The binder in this study, a nanobody, covers a patch of a DUF7793 domain-containing protein from Flavobacteriales. The patch consists of a loop rich in arginine and lysine and, beside it, a largely hydrophobic helical face. All structures and outcomes here are computed rather than measured, with each verdict resting on how a predicted interface scores.

Target sequence: MIDNLPADFRPDSNVEIHKMDSSFVWSEDNIFFIHSMPDIDHTLEHAKRQFEFYRNTYLSEIRPKLPMICDVRIARPIKKEVRDFYSSKFVGGHTTRFAFLVDSPVSMVIANFFISVQKLSVPVRMFTKPNDAIIWCKQN

Starting nanobody, numbered sequentially along its chain like the target: DVQLVESGGGLVQPGGSLRLSCAASESTISDYVMAWYRQGPGEQRELVAVISDDGRTMYADSVKGRFTISRDNAKNMVYLLMSNLRPEDTAVYYCNRGDRDPWGQGTQVTVSS

Here is the predicted structure of the unmutated complex.
């Protein structure tokens, strides 16, 4: 399972990785990490199950929201309904910020266009380096 | 999975116009962001225009005011209307769902005086 993750986007050996329908997920240092699989479409059903798992596993009354880092460098394209779900007030009510990992200047332009038209309810930023995303997610 | 085929390229004089077409098959594209790219001789592929599922658009600075991206979801098509063409627009043009699909053959546009 860890061998399915990029060398620059892996948890410590004591952290449990969960295989979801179209992603691998884990939490470390109060950040939720998502690695999108390259061969499986991320559907609305997948997004809802992944988010329910996140809420039930890592959130509590003391910690009702976490920042997320979404590795989409090799992800398949997503439909409008999935984009609408992630930009919803429901998701924004359980997430402090989104960091997206992208692999190129072109991917960054496309991702920024998505952000500009989707009107997200929480801070969102794009990064090409995972450590920069982690630093940003740790800011108050 | 989706298959995307570009067409409509050709040889035109500076100041001329062309309309490129991107025909999608095997899957509908109505729910996806679509983009046009181009690659000139010896150059990197560059983004030209983007259109959202609901028709909002973005253009590279080099083509603003001259190119228009549009879509016809009922026909599963995306278009690039190119006006006032310049020699520097000479390139192979490609379409894609964002930047996530394998690149097709493209369609050659040549602008020559």
């Amino acid at each position: 399972m860890i061998d399915n993750l990029p060398a620059d986007f892996r948890p410590d050996s004591n952290v449990e990785i969960h295989k979801m329908d179209s992603s691998f997920v884990w939490s470390e240092d109060n950040i939720f990490f998502i690695h999108s699989m390259p061969d499986i479409d991320h559907t609305l059903e997948h997004a809802k199950r992944q988010f329910e798992f996140y809420r039930n596993t890592y959130l509590s009354e003391i910690r009702p929201k976490l920042p997320m880092i979404c590795d989409v460098r090799i992800a398949r394209p997503i439909k409008k309904e999935v984009r609408d779900f992630y930009s919803s007030k429901f998701v924004g009510g359980h997430t402090t910020r989104f960091a997206f990992l992208v692999d190129s200047p072109v991917s960054m332009v496309i991702a920024n266009f998505f952000i500009s038209v989707q009107k997200l309810s929480v801070p969102v930023r794009m990064f090409t380096k995972p450590n920069d995303a982690i630093i940003w997610c740790k800011q108050n | 999975d989706v298959q995307l085929v570009e067409s409509g390229g050709g040889l035109v004089q500076p100041g001329g116009s062309l309309r490129l077409s991107c025909a999608a098959s095997e899957s509908t594209i109505s729910d996806y962001v679509m983009a046009w790219y181009r690659q000139g001789p010896g150059e990197q592929r560059e983004l030209v225009a983007v259109i959202s599922d609901d028709g909002r658009t973005m253009y590279a600075d080099s083509v603003k005011g001259r190119f228009t991206i549009s879509r016809d979801n009922a026909k599963n098509m995306v278009y690039l209307l190119m006006s006032n063409l310049r020699p520097e627009d000479t390139a192979v043009y490609y379409c894609n769902r964002g930047d996530r699909d394998p690149w097709g053959q493209g369609t050659q546009v040549t602008v020559s005086s």

At the start, the binder's CDR1 and CDR3 meet the target's basic stretch from Val72 to Arg83. CDR2 and two framework residues lie over the helical face from Val106 to Val117, with the binder's Asp53 reaching back to the target's Lys80 and Arg83. Each mutant is made from the incumbent, the best design so far, and compared with it.

## Mutant 1

Val50Gly + Asp53Gln + Arg97Trp is far inferior by the score, and no reliable pose emerges. In the incumbent, Val50 rests against the target's Phe113, Asp53 forms salt bridges with Lys80 and Arg83, and Arg97 touches Pro77. Glycine removes a hydrophobic side chain, glutamine a complementary charge, and tryptophan adds bulk. Any of these could be responsible.

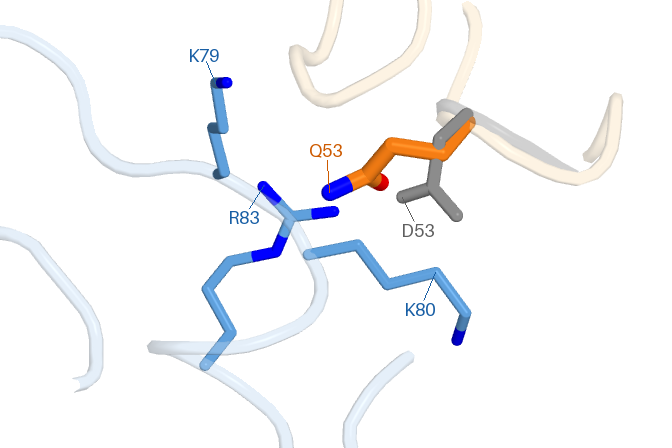
Asp53Gln on the earlier pose near Lys79, Lys80 and Arg83, with the old side chain gray, the new one orange and target residues blue. In every panel, a dashed line is a polar contact in that particular model; a bond that most other predictions lack is treated as absent in the text.

## Mutant 2

By the score, Tyr32Trp + Arg100Phe is greatly inferior. Tyr32 lies along the target's Pro77, Ile78 and Lys79, while Arg100 hydrogen-bonds to the backbone of Val72, Arg73 and Ala75. Phenylalanine's ring cannot donate such bonds and tryptophan needs more room, which may explain why the mutant has no dependable placement.

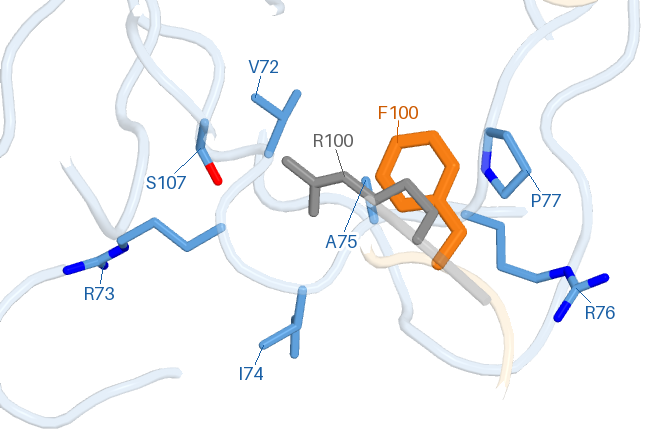
Arg100Phe laid onto the earlier pose, beside the target's Val72 to Pro77 and Ser107.

## Mutant 3

Asp31Asn + Arg56Gln proves much inferior by the score, leaving the binding mode uncertain. Asp31 touches the target's Lys79 and uses its backbone to bond with Lys80 and Arg83, and Arg56 leans on Val117. Both substitutions remove a charge, but neither residue makes a salt bridge with the target, so the contacts offer no clear explanation.

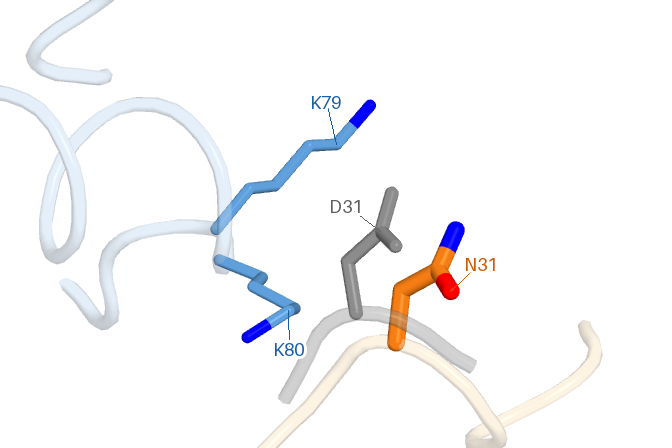
Asp31Asn beside the target's Lys79 and Lys80.

## Mutant 4

With Tyr32Asp + Thr57Val, the design is inferior by the score, and by a wide margin. Thr57 only grazes the target's Phe113, whereas Tyr32 covers Pro77 through Lys79. Aspartate might seem to suit a basic loop, but it gives up the ring's broad surface, a possible reason the prediction finds no settled pose.

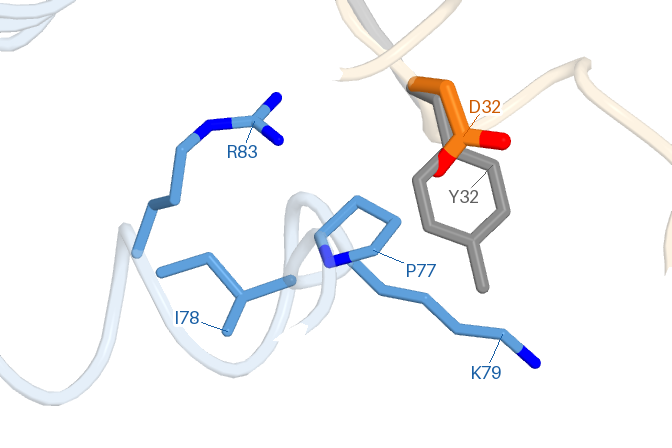
Tyr32Asp overlaid on the earlier pose, with the target's Pro77, Ile78, Lys79 and Arg83.

## Mutant 5

Tyr32Ile + Arg56His also comes out far inferior by the score, without a trustworthy pose. Isoleucine is hydrophobic but lacks the flat ring that meets the target's Pro77 to Lys79, and histidine has less reach than the arginine touching Val117. Tyrosine's shape may matter in this pose, though each replacement for it has come with a second substitution.

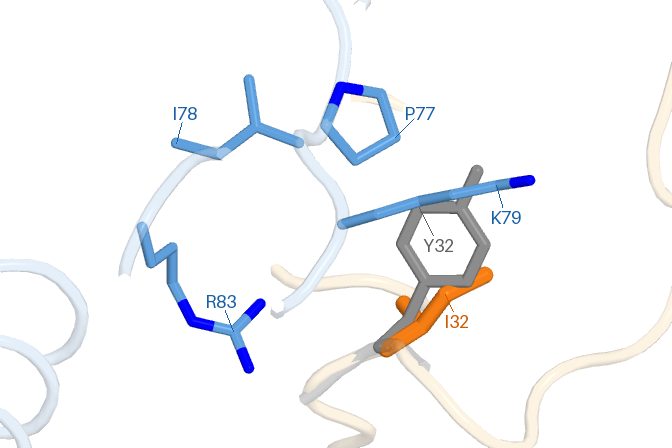
Tyr32Ile placed on the earlier pose, near the target's Pro77, Ile78, Lys79 and Arg83.

## Mutant 6

Asp31Gln + Ser52Asn is superior by the score. Gln31 keeps the aspartate's contacts with the target's Lys79, Lys80 and Arg83 and adds a hydrogen bond to the backbone of Glu81, plausibly through its longer reach. Asn52 sits against Phe113, as serine did. Elsewhere, the binder's Arg100 gains contact with Arg76 and a hydrogen bond to Ser107. Neither substitution can be credited alone, and both carry forward in the new incumbent.

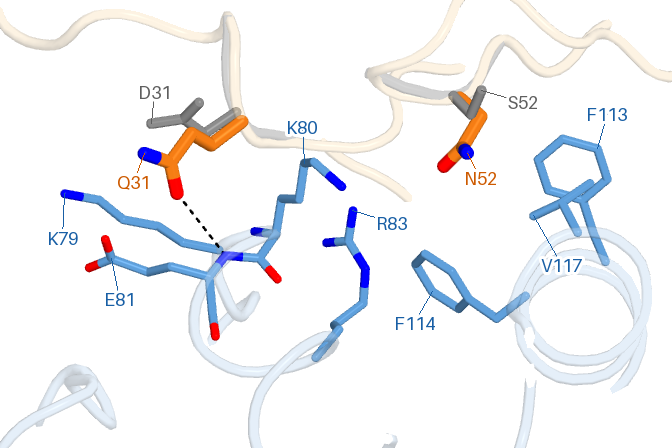
Asp31Gln and Ser52Asn among the target's Lys79, Lys80, Glu81, Arg83 and Phe113.

## Mutant 7

The pair Arg56Asn + Gly98Leu is markedly inferior by the score. Asn56 still touches the target's Val117 but loses arginine's hydrogen bond to its backbone. Leu98 meets Pro77 and Val106, where glycine only brushed Ile110.

The pose shifts, bringing the binder's Val33 to Pro77, Val50 to Val109, and Asp54 into a salt bridge with Arg83. However, the salt bridge from the binder's Asp1 to Arg76 disappears, as do Gln31's backbone bonds to Lys80 and Arg83. The gains apparently fail to repay these losses.

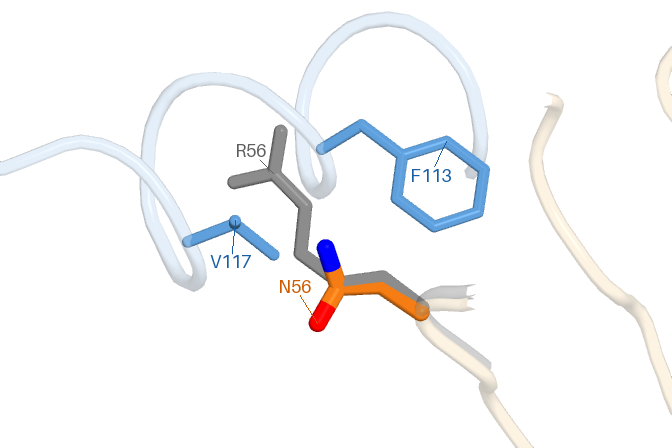
Arg56Asn near the target's Phe113 and Val117, with the old binder laid onto the new pose.

## Mutant 8

Asn52Asp + Asp53Lys + Arg56Asn is far inferior by the score and cannot be placed with confidence. Lys53 puts a positive charge where aspartate pairs with the target's Lys80 and Arg83, so repulsion is a likely contributor. Asp52 also brings a charge to the hydrophobic Phe113, and Arg56's bond to Val117 is given up.

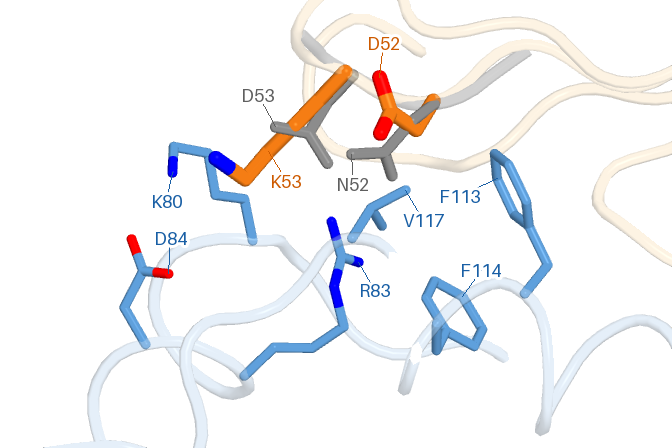
Asn52Asp and Asp53Lys on the earlier pose, near the target's Lys80, Arg83, Asp84 and Phe113.

## Mutant 9

By the score, Val33Phe + Gly98Leu + Asp99Arg is superior. Valine at position 33 touched the target's Phe114, whereas phenylalanine spans Pro77, Arg83 and Phe113, linking loop and helices. Leu98 again meets Pro77 and Val106. Arg99 trades aspartate's hydrogen bond to Ser107 for bonds to Ser104 and the backbone of Arg73, Ile74 and Ala75, while lying against Ile74, Arg76 and Val106. Arginine can suit even a basic loop when backbone carbonyls are available to accept its hydrogen bonds.

The pose shifts, with the binder's Gln31 now bonding to Lys79 and Leu47 touching Pro105 and Val106. The same Asp1 and Gln31 bonds are lost as in mutant 7, but here Phe33 and Arg99 may compensate. All three substitutions enter the incumbent.

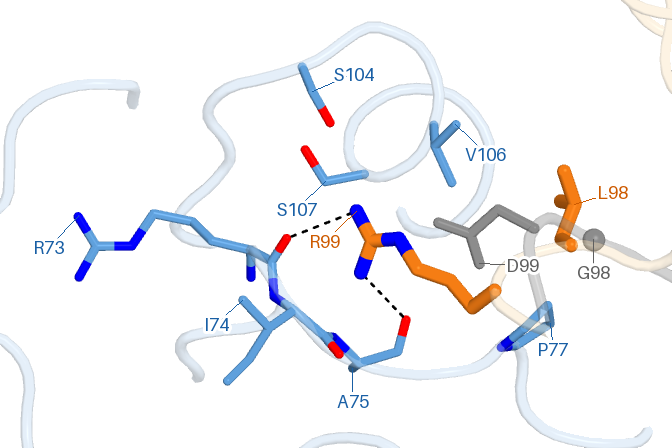
Asp99Arg and Gly98Leu near the target's Arg73 to Ala75, Pro77, Ser104 and Val106, with the old binder laid onto the new pose.

## Mutant 10

Gln31Trp + Asp54Gln turns out greatly inferior by the score. In the incumbent, Gln31 hydrogen-bonds to the target's Lys79, and Asp54 touches Lys80 and pairs with Arg83. The mutant swaps a flexible amide for a bulky ring and removes a negative charge, and either could account for its unresolved pose.

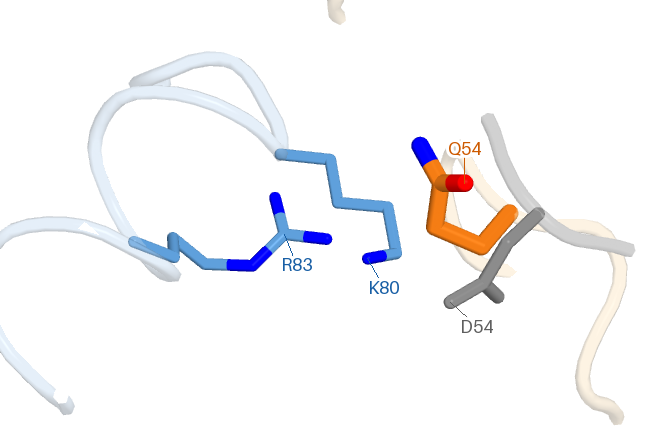
Asp54Gln beside the target's Lys80 and Arg83.

## Mutant 11

Arg99Tyr + Arg100Phe leaves the design far inferior by the score, with no credible pose. Arg99 holds the target's loop backbone, and Arg100 now forms a salt bridge with Asp41, despite lying close to the like-charged Arg76. Aromatic rings can reproduce neither the cluster of hydrogen bonds nor the ion pair, which probably costs CDR3 its anchorage.

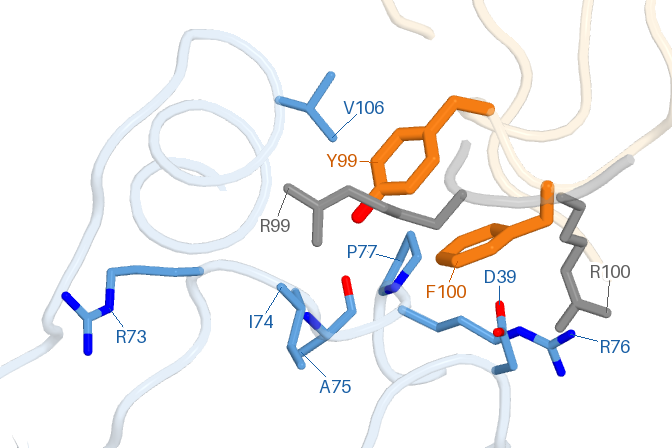
Arg99Tyr and Arg100Phe on the earlier pose, beside the target's Asp39, Arg73 to Pro77 and Val106.

## Mutant 12

Thr28Ser + Arg56Asn is superior by the score, and both substitutions join the incumbent. Position 28 has no persistent target contact before or after, Asn56 touches Phe113 and Val117 just as arginine did, and the binder's Asp54 loses its salt bridge to Arg83. These contacts do not explain the gain. Arg56Asn also appeared in two inferior mutants, so its effect may depend on the pose and the accompanying substitutions.

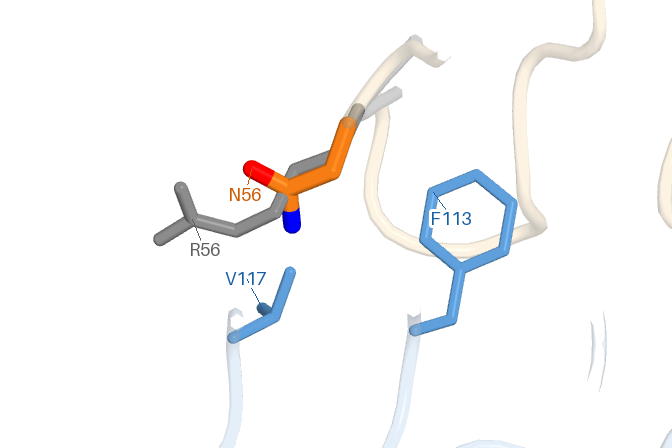
Arg56Asn next to the target's Phe113 and Val117.

## Mutant 13

The score makes Asp54Thr + Arg99Lys much inferior. Thr54 keeps the contact with the target's Lys80. Lys99 retains the backbone bond to Arg73 but loses those to Ala75 and Ser104, while adding contact with Pro77 and Ile110. The binder's Leu47 also gains Val109. Positive charge and extra packing seem not to replace arginine's several hydrogen-bond donors, although losing Asp54's charge may contribute.

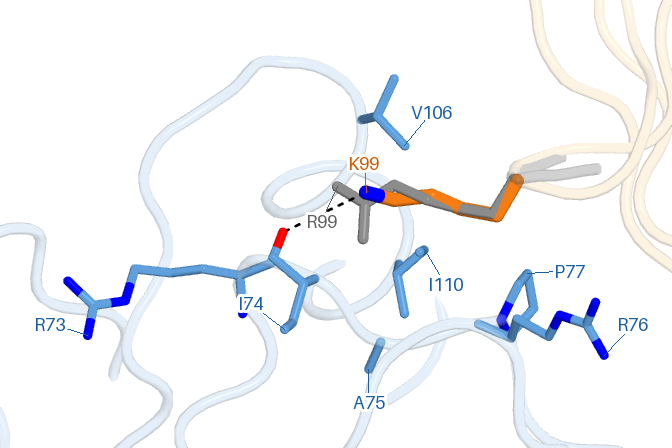
Arg99Lys among the target's Arg73 to Pro77, Val106 and Ile110.

## Mutant 14

Asp53Tyr + Leu98Phe is inferior by the score, again by a large margin, and its pose is uncertain. Asp53 bonds to the backbone of the target's Lys80 and pairs with Arg83, and Leu98 fits against Pro77 and Val106. Tyrosine forfeits the salt bridge, while phenylalanine may be too large for the leucine's space.

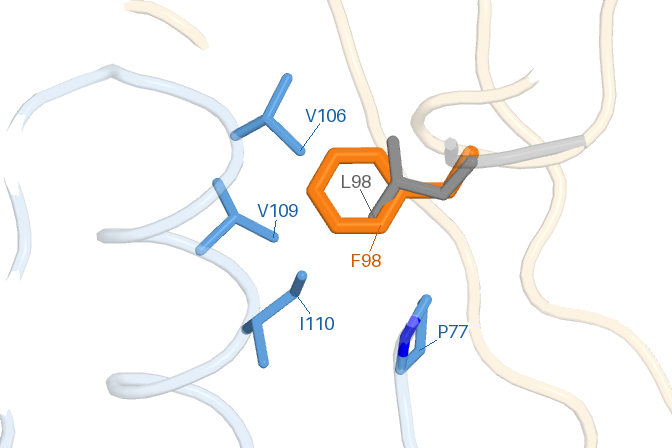
Leu98Phe overlaid on the earlier pose, near the target's Pro77, Val106, Val109 and Ile110.

## Mutant 15

For Asn56Ser + Arg99Asn, the result is far inferior by the score. Serine offers less surface to the target's Phe113 and Val117. Asparagine can donate hydrogen bonds but is probably too short to bridge Arg73, Ala75 and Ser104 as Arg99 does. The prediction settles on no firm arrangement.

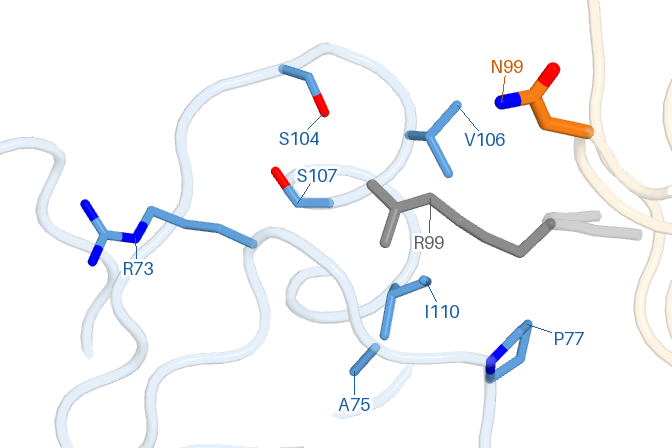
Arg99Asn on the earlier pose, with the target's Arg73, Ala75, Pro77, Ser104 and Val106.

## Mutant 16

Leu98Tyr + Arg99Tyr is greatly inferior by the score, with no reliable complex predicted. Two neighbouring rings replace the leucine at the target's Pro77 and Val106 and the arginine bonded to its loop. Crowding and lost hydrogen bonds are both plausible causes.

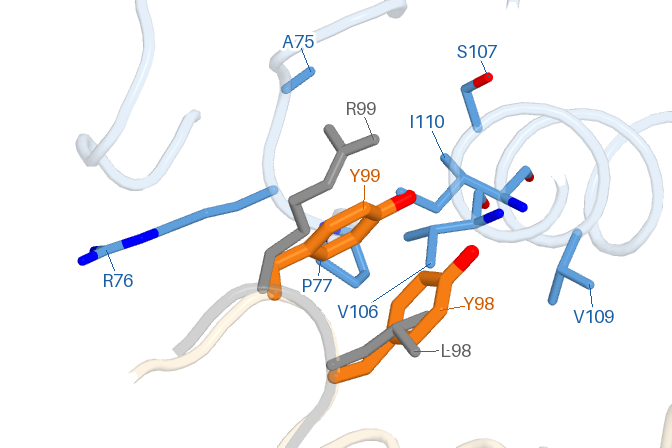
Arg99Tyr and Leu98Tyr laid onto the earlier pose, near the target's Ala75 to Pro77, Val106 and Ile110.

## Mutant 17

By the score, Asp53Gly + Arg99Ile is far inferior, and its placement is in doubt. Glycine cannot pair with the target's Arg83. Isoleucine might still touch Ile74 or Val106, but its side chain cannot bond to the loop backbone or Ser104. The mutant thus removes polar anchors from both CDR2 and CDR3.

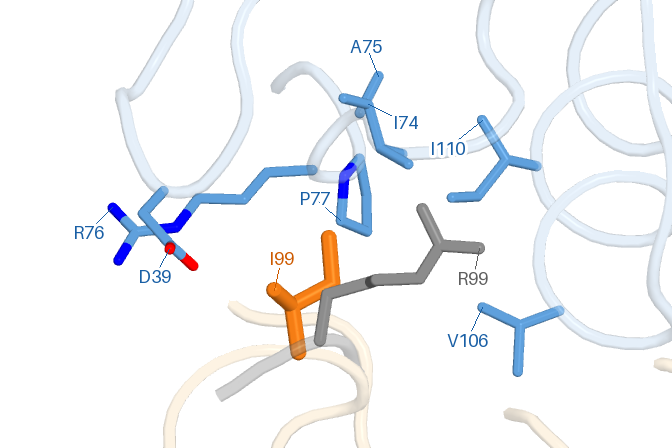
Arg99Ile on the earlier pose, near the target's Ile74 to Pro77, Val106 and Ile110.

## The resulting design

The best design is mutant 12, which carries Thr28Ser + Asp31Gln + Val33Phe + Ser52Asn + Arg56Asn + Gly98Leu + Asp99Arg. It is far superior to the start by the score, and its interface is predicted with confidence.

Final sequence: DVQLVESGGGLVQPGGSLRLSCAASESSISQYFMAWYRQGPGEQRELVAVINDDGNTMYADSVKGRFTISRDNAKNMVYLLMSNLRPEDTAVYYCNRLRRDPWGQGTQVTVSS

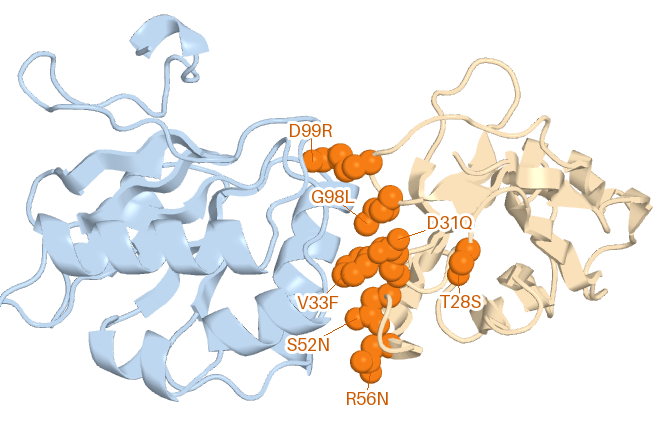
The final complex, with the target pale blue, the binder pale orange and the side chains that differ from the start as orange spheres.

## What this target wants

Every mutant combines substitutions, so these preferences are inferences. At the target's loop, the predictions favor arginine at binder position 99, bonding to Ser104 and the backbone of Arg73 and Ala75, and arginine at 100, pairing with Asp41. At the basic end, they favor Asp53 opposite Arg83, Asp54 beside Lys80, and Gln31 as a polar partner for Lys79.

Between these anchors, the favored side chains are hydrophobic and moderate in size: Phe33 across Pro77, Arg83 and Phe113, and Leu98 against Pro77 and Val106. The binder's Leu47, Val50 and Met58 cover the helical face from Pro105 to Phe113, with the neutral Asn52 beside Phe113 and Asn56 reaching Phe113 and Val117.

The predictions argue against removing or reversing the charge at position 53, replacing Arg99 even with lysine, and putting aromatic rings at positions 98 to 100. Replacing Tyr32 also fared badly in the starting pose, although it is not among the main contacts of the final one.